The target was phosphoribosylformylglycinamidine synthase subunit PurQ.

Target sequence: MSQPVKVLVLRTAGTNCDQETVFAFHKLGAQVDLVHINRLFKKEVALSDYHILAIPGGFSYGDDIEAGRILGNELRIRLGKDIAQFIKDRKLIIGICNGFQILAKAGILPGSLNAEAESSFDQTVTLMNNDSGKFEDRWIHLKVERNDSPWTKGLREIIYLPVAHGEGKFVPQNEEILKKLKNNKQIAFRYSQSSGNSPRYPDNPNGSWEHIAGITDKTGRVLGLMPHPERHFLFIQHPSWTRQPKNGEFGDGAKIFENGIRYVKEKLL

Starting minibinder: STLEEIRRQFRAVAELMPEFLKALAQSDGSERELSALRSDFKFIMKAYRSAMKMLRKAIENGDLDDLR

The two are predicted to dock like this:
Amino acid sequence: MSQPVKVLVLRTAGTNCDQETVFAFHKLGAQVDLVHINRLFKKEVALSDYHILAIPGGFSYGDDIEAGRILGNELRIRLGKDIAQFIKDRKLIIGICNGFQILAKAGILPGSLNAEAESSFDQTVTLMNNDSGKFEDRWIHLKVERNDSPWTKGLREIIYLPVAHGEGKFVPQNEEILKKLKNNKQIAFRYSQSSGNSPRYPDNPNGSWEHIAGITDKTGRVLGLMPHPERHFLFIQHPSWTRQPKNGEFGDGAKIFENGIRYVKEKLL
Amino acid sequence: STLEEIRRQFRAVAELMPEFLKALAQSDGSERELSALRSDFKFIMKAYRSAMKMLRKAIENGDLDDLR
């Protein structure tokens, strides 16, 4: 019996990045629920009923407070065990922009760098204010450093995605953490020039250490990235699309969502 | 060199501490924000202890004779 791929797109009070993420998964045939995080906290919705947890970009909203730090800490405290079980059940998590900040603050990304099983989360990386001190809103190239994760299979070597953030600078707690990320092959994306060569500002828009734009946990099933694949989901979202050869309906970000759905169909259903 | 390694170990602390101090100064005092501040401080202090451990070992071994 074929079951639908079930996606929980998490939201807080806020703007429209959740809608773009819902659209991406729904367009690809997933059953998508847009769920306020308080409904998970109140146990009105069970995370265990889903195959994919998506934490979209967007700010936690309306209160003027750095919401990524606060929400990430509360996610760890209130839902840490549920999320650990979700990962243990071989399910998928993606955090985009603010969602990556939340997962990093919660310690869910990069997860345990040593142990086999996660019993609790401890923070080892963070996203902080851009080196420029400014909100960065631009399109950038990404070198795909890991192409064997459930999320990244079959991606082109260089993909083109927009960023829109003020706190995108990736900082590991220390050199040992950075070394472990590299040795475990947990770096999924780096900012790059269009050629794949080492970038400088503005191609690395925020000053992230070693140009890290996205990471996975050790399983590869939890992905976090600062750029927005949901905003290059359709070919026509490319800023120069009228000058590009059209190779179908979809843009560079679509494969990431398609890969997640394919993994669930092939490995969980 | 050892000195360059030590500088790299302190880099995270140097970058994160000003941002933490700003968040502390702007805090509304709510339980949620104080909990987040404690977590932020713990993260930074762990980075600091790691850097200090390396520095202390280098001093004990005489490794700071490298003049870079």
């Amino acid at each position: 019996m074929s079951q639908p791929v079930k996606v929980l797109v998490l939201r807080t009070a806020g703007t429209n990045c959740d809608q773009e993420t819902v659209f991406a998964f729904h367009k690809l045939g997933a059953q998508v629920d847009l769920v306020h995080i308080n409904r998970l906290f109140k146990k009105e919705v069970a995370l265990s009923d889903y195959h994919i947890l998506a934490i979209p970009g967007g700010f936690s909203y309306g209160d003027d407070i750095e919401a990524g730090r606060i929400l990430g800490n509360e996610l760890r405290i209130r839902l840490g065990k549920d999320i650990a079980q979700f990962i243990k059940d071989r399910k998928l998590i993606i955090g985009i922009c603010n969602g990556f900040q939340i997962l990093a603050k919660a310690g869910i990304l990069p997860g345990s760098l040593n142990a086999e099983a996660e019993s609790s989360f401890d923070q080892t990386v963070t996203l902080m204010n851009n080196d420029s001190g400014k909100f960065e809103d631009r399109w950038i190239h990404l070198k795909v450093e890991r192409n064997d994760s459930p999320w990244t299979k079959g991606l082109r070597e260089i993909i083109y995605l927009p960023v829109a953030h003020g706190e995108g600078k990736f900082v590991p707690q220390n050199e040992e953490i950075l070394k472990k990320l590299k040795n475990n092959k947990q770096i999924a994306f780096r900012y790059s020039q269009s050629s794949g060569n080492s970038p400088r500002y503005p191609d690395n828009p925020n000053g992230s250490w070693e140009h890290i734009a996205g990471i996975t946990d050790k399983t590869g099933r939890v992905l976090g990235l600062m750029p927005h694949p949901e905003r290059h989901f359709l070919f026509i979202q490319h800023p120069s699309w009228t000058r590009q050869p059209k190779n179908g309906e979809f843009g560079d970000g679509a494969k990431i969502f398609e890969n997640g759905i394919r993994y669930v169909k092939e490995k969980l259903l | 060199s050892t000195l360059e390694e030590i500088r790299r170990q302190f880099r995270a602390v140097a970058e994160l501490m000003p941002e933490f101090l700003k968040a502390l100064a702007q805090s509304d005092g709510s339980e949620r924000e104080l909990s987040a501040l404690r977590s932020d401080f713990k993260f930074i202090m762990k980075a600091y202890r790691s850097a200090m451990k390396m520095l202390r070992k280098a001093i004990e071994n005489g490794d700071l004779d490298d003049l870079r």

Nothing here was measured in an experiment; the structures and the effects on binding are all computed predictions.

## Candidate 1

Gln9Phe + Arg11Gln + Ala36Leu was predicted to leave the binder holding the target far less tightly than the starting design, which remained the template. In that design, binder Gln9, Arg11 and Ala36 rested against target Glu175, Trp209 and Ile70, respectively. The candidate could not be placed reliably on the target. Removing Arg11's positive charge from beside target Lys169 looked helpful on paper, but the bulkier residues at 9 and 36 may not have fitted.

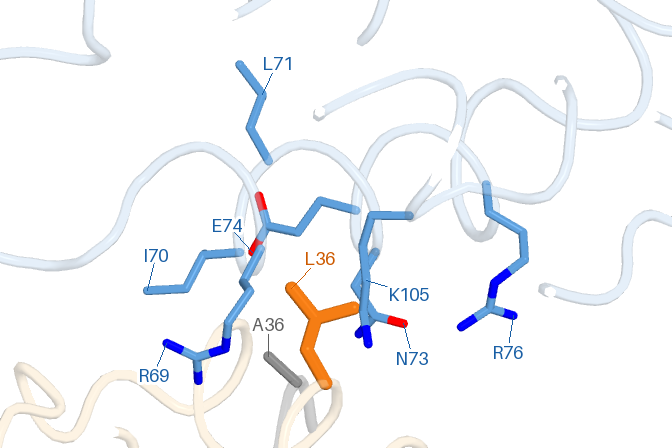
Ala36Leu overlaid on the template's pose, with the old side chain gray, the new one orange, and target residues including Ile70 and Asn73 blue. These views use one predicted model apiece and draw its polar contacts as dashes; the text follows the consensus of the predictions, so the two can differ.

## Candidate 2

When Glu19Tyr + Asp28Leu + Asp40Trp went into the binder, predicted affinity fell sharply. Binder Glu19 had hydrogen-bonded to target Asn129, and binder Asp40 had formed salt bridges with target Arg69 and Lys105. Asp28, in a binder loop, had no steady contact. No dependable pose emerged, but putting a large neutral ring where an acid met positive charges was a plausible cost.

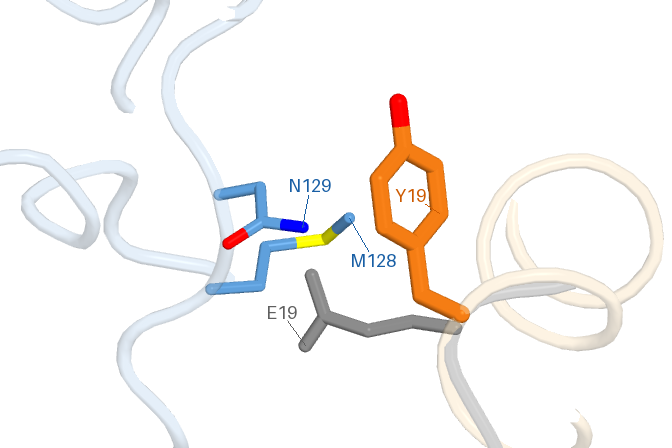
Glu19Tyr overlaid on the template's pose, beside target Met128 and Asn129.

## Candidate 3

Relative to the template, Ser39Asp + Lys46Arg made the modelled interaction neither clearly stronger nor weaker. On the binder's second helix, position 39 traded a hydrogen bond to target Lys105 for a salt bridge with target Arg76. Binder Arg46 did what lysine had done, pairing with target Asp122 and lying against Gln173. It looked like an even exchange, and neither substitution was kept.

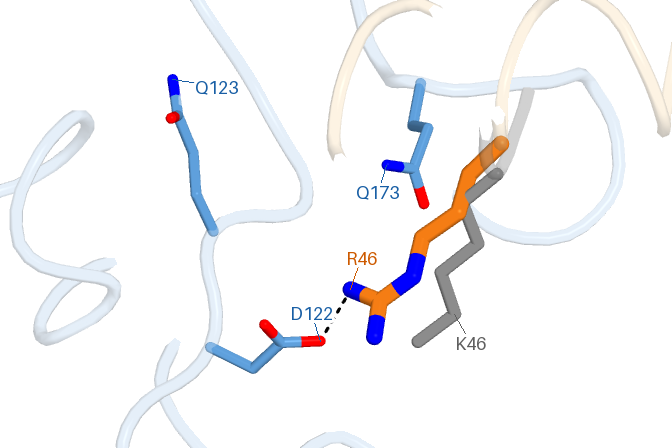
Lys46Arg with target Asp122, Gln123 and Gln173.

## Candidate 4

Against the template, Ala12Ile + Glu15Trp + Ala36Tyr lost heavily on predicted binding. Binder Ala12 and Glu15 had both touched target Trp209, with Glu15 also forming a salt bridge to target Lys169, while binder Ala36 met target Ile70. Every substitution added bulk, so crowding or the missing charge could have been responsible, though there was no trustworthy pose to check.

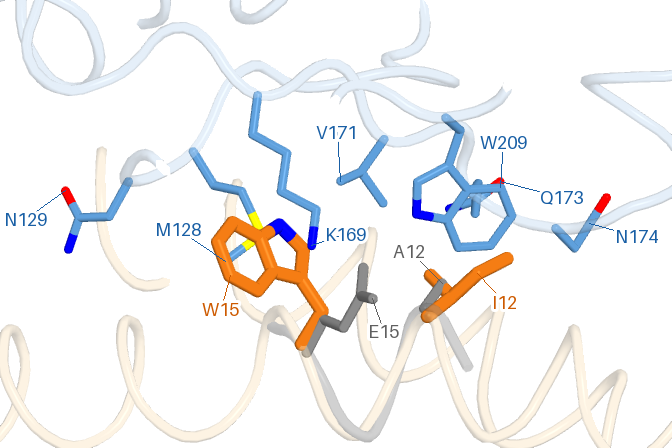
Ala12Ile + Glu15Trp overlaid on the template's pose, near target Met128, Lys169 and Trp209.

## Candidate 5

Per the model, Asp40Met + Ala47Lys probably lowered affinity a great deal. Binder Ala47 had sat against target Gln173, and the lysine's contacts were unknown because the candidate found no clear placement. Methionine could not reproduce binder Asp40's salt bridges to target Arg69 and Lys105, a second hint that this acid mattered.

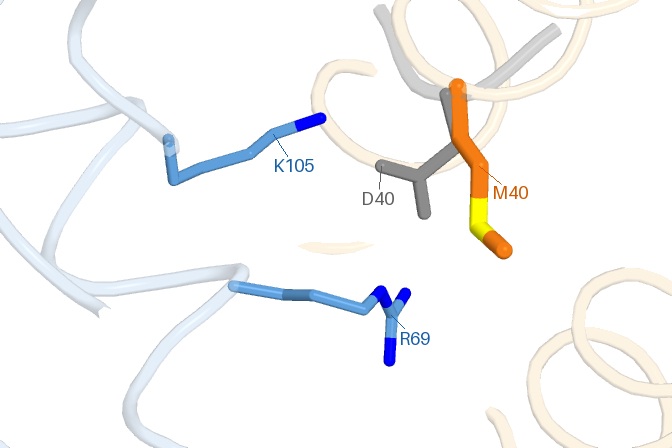
Asp40Met overlaid on the template's pose, with target Arg69 and Lys105.

## Candidate 6

With Glu15Leu + Phe43Leu, the binder was predicted to grip the target much worse. Binder Phe43 had lain across the target stretch from Gln123 to Thr126 and against Gln173. Leucine is also hydrophobic, but may have covered less of that surface than a flat ring. Binder Glu15's charge pairing with target Lys169 was removed too, and the pose was too uncertain to interpret.

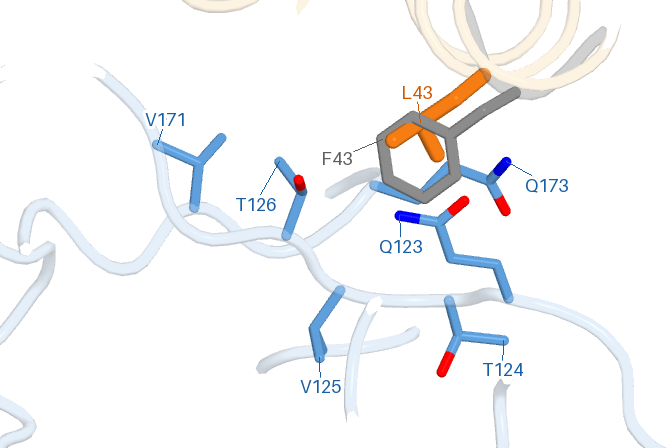
Phe43Leu overlaid on the template's pose, by target Gln123 through Thr126 and Gln173.

## Candidate 7

Glu19Gln + Ser50Asp was predicted to leave the binder holding the target more tightly. On the second helix, binder Asp50 kept serine's hydrogen bond to target Asn174 and added packing against it. Binder Gln19 only grazed target Asn129, giving up the glutamate's hydrogen bonds, while contacts along the first helix shifted around target Glu175 and Trp209. These mixed changes did not clearly explain the gain. Both substitutions entered the template.

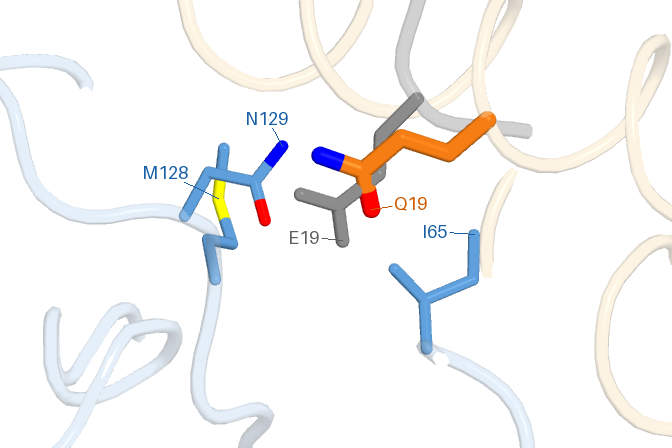
Glu19Gln with target Ile65, Met128 and Asn129.

## Candidate 8

Putting Arg8Ile + Phe43Tyr into the new template sent computed affinity steeply down. Binder Arg8 had been forming a salt bridge with target Glu175 while leaning on Trp209, and isoleucine could not supply that charge. Tyrosine added just a hydroxyl at binder position 43, but that can be costly in a snug site. With no convincing pose, either explanation remained possible.

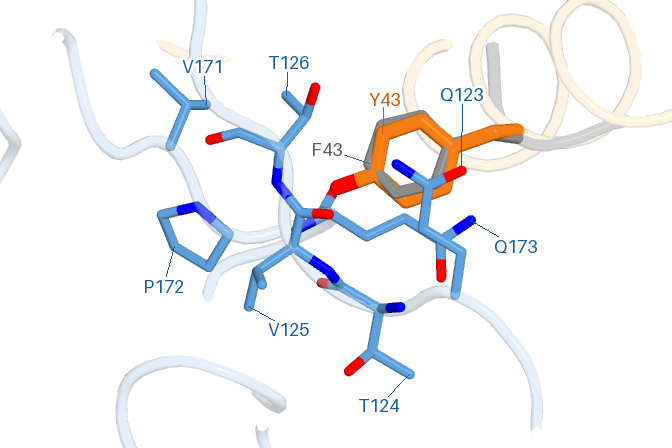
Phe43Tyr overlaid on the template's pose, among target Gln123 through Thr126 and Gln173.

## Candidate 9

Compared with the template, Ser35Asp + Lys57Glu made the predicted interaction far weaker. Binder Ser35 had hydrogen-bonded to target Asn73, which aspartate hardly reached. Unlike serine's hydroxyl, a carboxylate cannot donate a hydrogen bond, which may have mattered. Binder position 57 had no steady contact either way, but elsewhere the salt bridge from binder Lys42 to target Asp122 disappeared.

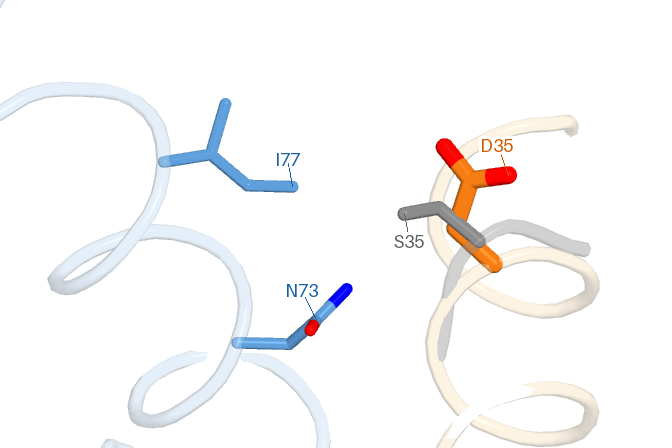
Ser35Asp with target Asn73 and Ile77.

## Candidate 10

Arg8Phe + Leu37Gln lost to the template by a wide margin on modelled binding. Binder Phe8 nestled against target Glu175, Leu178 and Trp209, but arginine's salt bridge was gone. Binder position 37 only brushed target Arg69, before and after. The result suggested that extra packing at position 8 was a poor replacement for charge, although glutamine at 37 could also have unsettled the binder's fold.

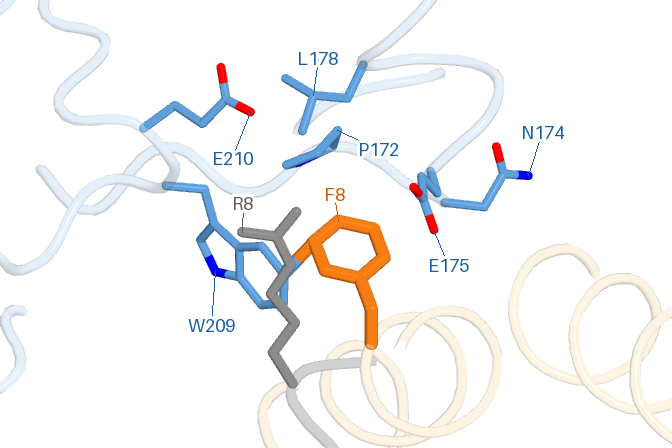
Arg8Phe with target Glu175, Leu178 and Trp209.

## Candidate 11

According to the model, Leu16Asp + Leu37Met cut affinity severely. Binder Leu16 had rested on target Met128, whereas binder Leu37 scarcely met target Arg69. The candidate had no reliable pose, but a charged aspartate would likely be a poor neighbor for methionine's greasy side chain.

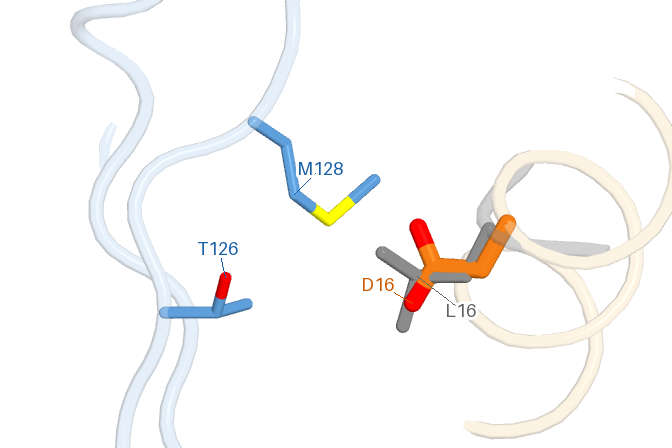
Leu16Asp overlaid on the template's pose, next to target Thr126 and Met128.

## Candidate 12

With Glu15Met + Arg32His + Phe43Glu, the binder's computed grip was far worse. The substitutions removed binder Glu15's charge opposite target Lys169, shortened binder Arg32 where it lay along target Ile70 and Glu74, and replaced the binder's well-packed Phe43 ring with an acid. Any of these could have hurt, and no new contacts could be assigned with confidence.

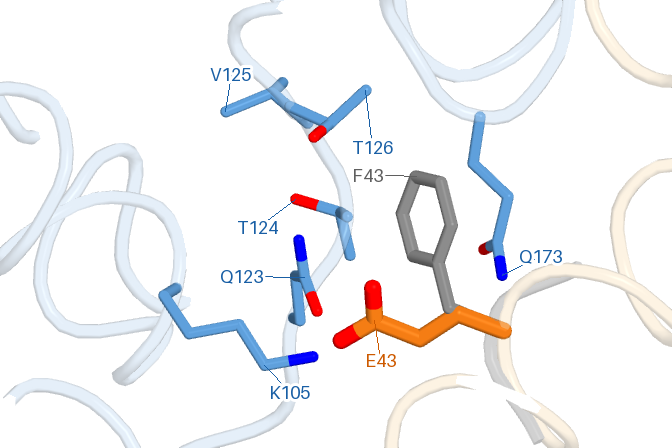
Phe43Glu overlaid on the template's pose, near target Lys105, Gln123 through Thr126 and Gln173.

## Candidate 13

Arg8Tyr + Asp50Gln was predicted to leave the binder less tightly bound. Binder Tyr8 touched target Glu175 and Trp209 without forming a salt bridge. Binder Gln50 stayed against target Asn174 but dropped the hydrogen bond. The first helix picked up other contacts with target Trp209, perhaps softening the loss, yet the direction matched the earlier replacements of Arg8.

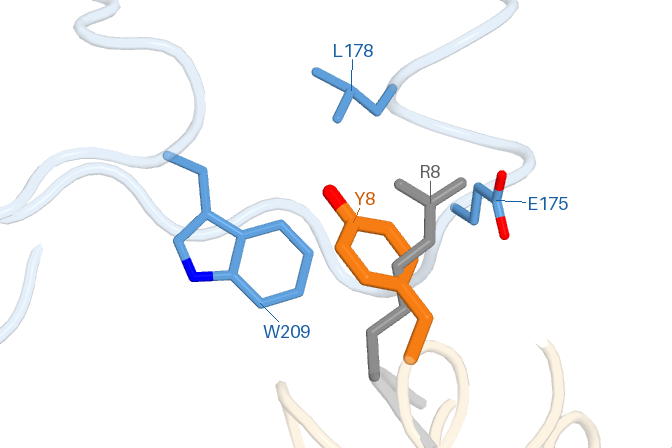
Arg8Tyr with target Glu175, Leu178 and Trp209, the template overlaid on the new pose.

## Candidate 14

When Glu5Lys + Ser39Trp went into the binder, predicted affinity rose. Binder Ser39 had been only skimming the target, whereas tryptophan spread over target Arg76, Asp122 and Gln123 and hydrogen-bonded to the backbone of Lys105. A broad ring with its own hydrogen-bond donor seemed to suit that space. Binder Lys5 stayed against target Glu175 while removing an acid-to-acid repulsion. Either could have driven the gain, and both joined the template.

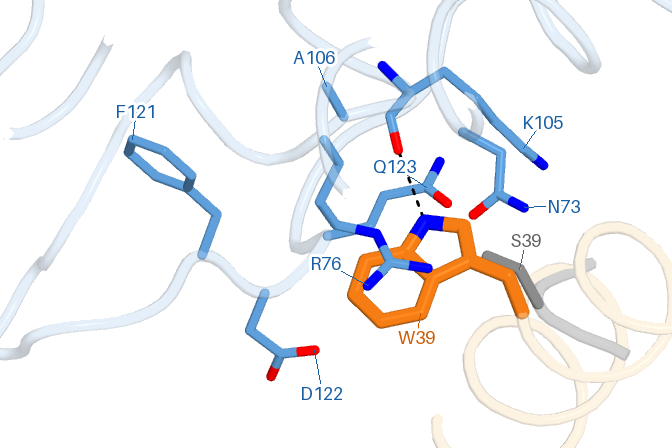
Ser39Trp with target Arg76, Lys105, Asp122 and Gln123.

## Candidate 15

Relative to the updated template, Glu33Leu + Asp50Glu left the modelled interaction about as strong. Binder position 33 exchanged a salt bridge with target Arg69 for hydrophobic contact with Ile70. Binder Glu50 still touched target Asn174 without the hydrogen bond, and binder Glu15 gained hydrogen bonds to target Asn129. Gains and losses may have cancelled, and the template stayed unchanged.

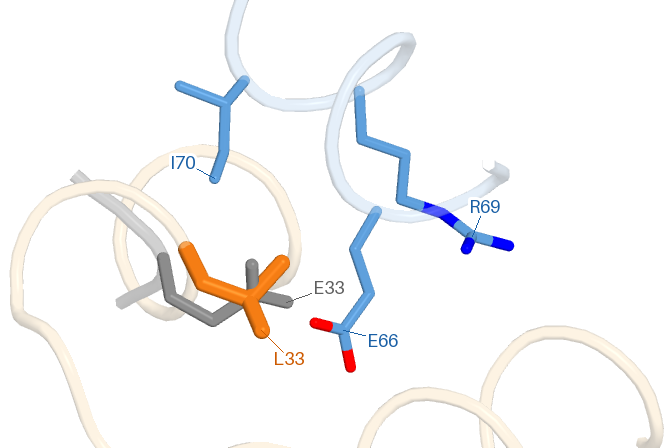
Glu33Leu with target Glu66, Arg69 and Ile70.

## Candidate 16

Against the template, Ala12Val + Gln19Val + Phe43Ile lost badly on predicted binding. Binder Ala12 had touched target Met128, binder Gln19 had made only glancing contacts, and binder Phe43 had still covered target Gln123 through Thr126. The candidate's placement was unresolved. Losing the ring was again a suspect, as was adding three beta-branched residues, which tend to destabilize helices.

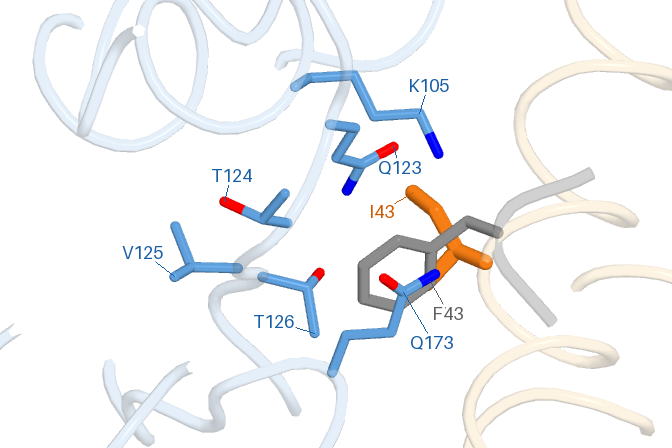
Phe43Ile overlaid on the template's pose, beside target Gln123 through Thr126 and Gln173.

## Candidate 17

Per the model, Arg8Leu + Ser35Leu probably reduced affinity by a large amount. Binder Leu8 hardly reached target Glu175, losing both the salt bridge and the contact with Trp209. Binder Leu35 made no steady contact where serine had bonded to target Asn73. Both sites appeared to favor their original polar partners.

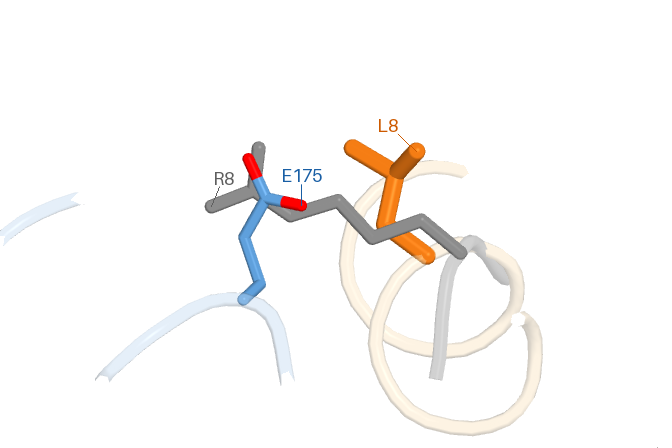
Arg8Leu with target Glu175, the template overlaid on the new pose.

## Candidate 18

With Leu16Tyr + Pro18Ala + Ala47Met, the binder was predicted to grip the target better. Binder Tyr16 kept the packing against target Met128 and also reached Thr126, adding a hydrogen bond. Binder Met47 settled against target Gln173, which alanine had been only grazing. Binder position 18 had no steady contact, but removing proline may have steadied the first helix, where neighboring Gln19 now hydrogen-bonded to target Asn129. The three contributions could not be separated, and all were kept.

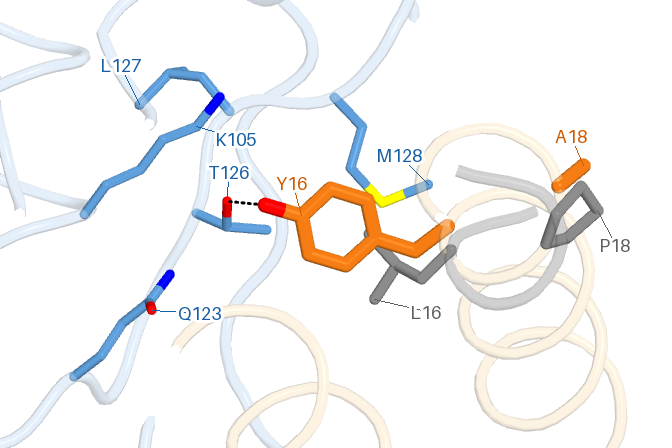
Leu16Tyr + Pro18Ala with target Thr126, Leu127 and Met128.

## What the target wants

Candidate 18 was the best design overall, with far better predicted binding than the start and a confidently modelled interface. It carried Glu5Lys + Leu16Tyr + Pro18Ala + Glu19Gln + Ser39Trp + Ala47Met + Ser50Asp.

Final sequence: STLEKIRRQFRAVAEYMAQFLKALAQSDGSERELSALRWDFKFIMKMYRDAMKMLRKAIENGDLDDLR

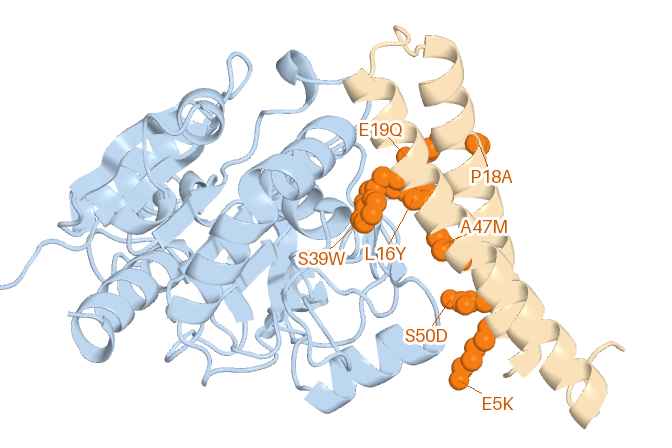
The final complex, with the target pale blue, the binder pale orange and side chains that differ from the start as orange spheres.

The predictions favored keeping a set of binder anchors: phenylalanine at 43 against target Gln123 through Thr126, arginine at 8 for target Glu175 and Trp209, acids at 15 and 40 for target Lys169 and Arg69, and serine at 35 for target Asn73. Every candidate that replaced one fared worse, although substitutions always came in groups, so each role remained an inference.

Around those anchors, the predictions favored larger side chains that reached more of the target: tryptophan at 39 and tyrosine at 16, each combining packing with hydrogen bonding, and methionine at 47. Lysine at 5, alanine at 18, glutamine at 19 and aspartate at 50 also accompanied gains. The predictions disfavored candidates that traded the polar anchors for hydrophobic residues, enlarged binder Ala36, put an acid at 16, or altered binder Phe43 even conservatively.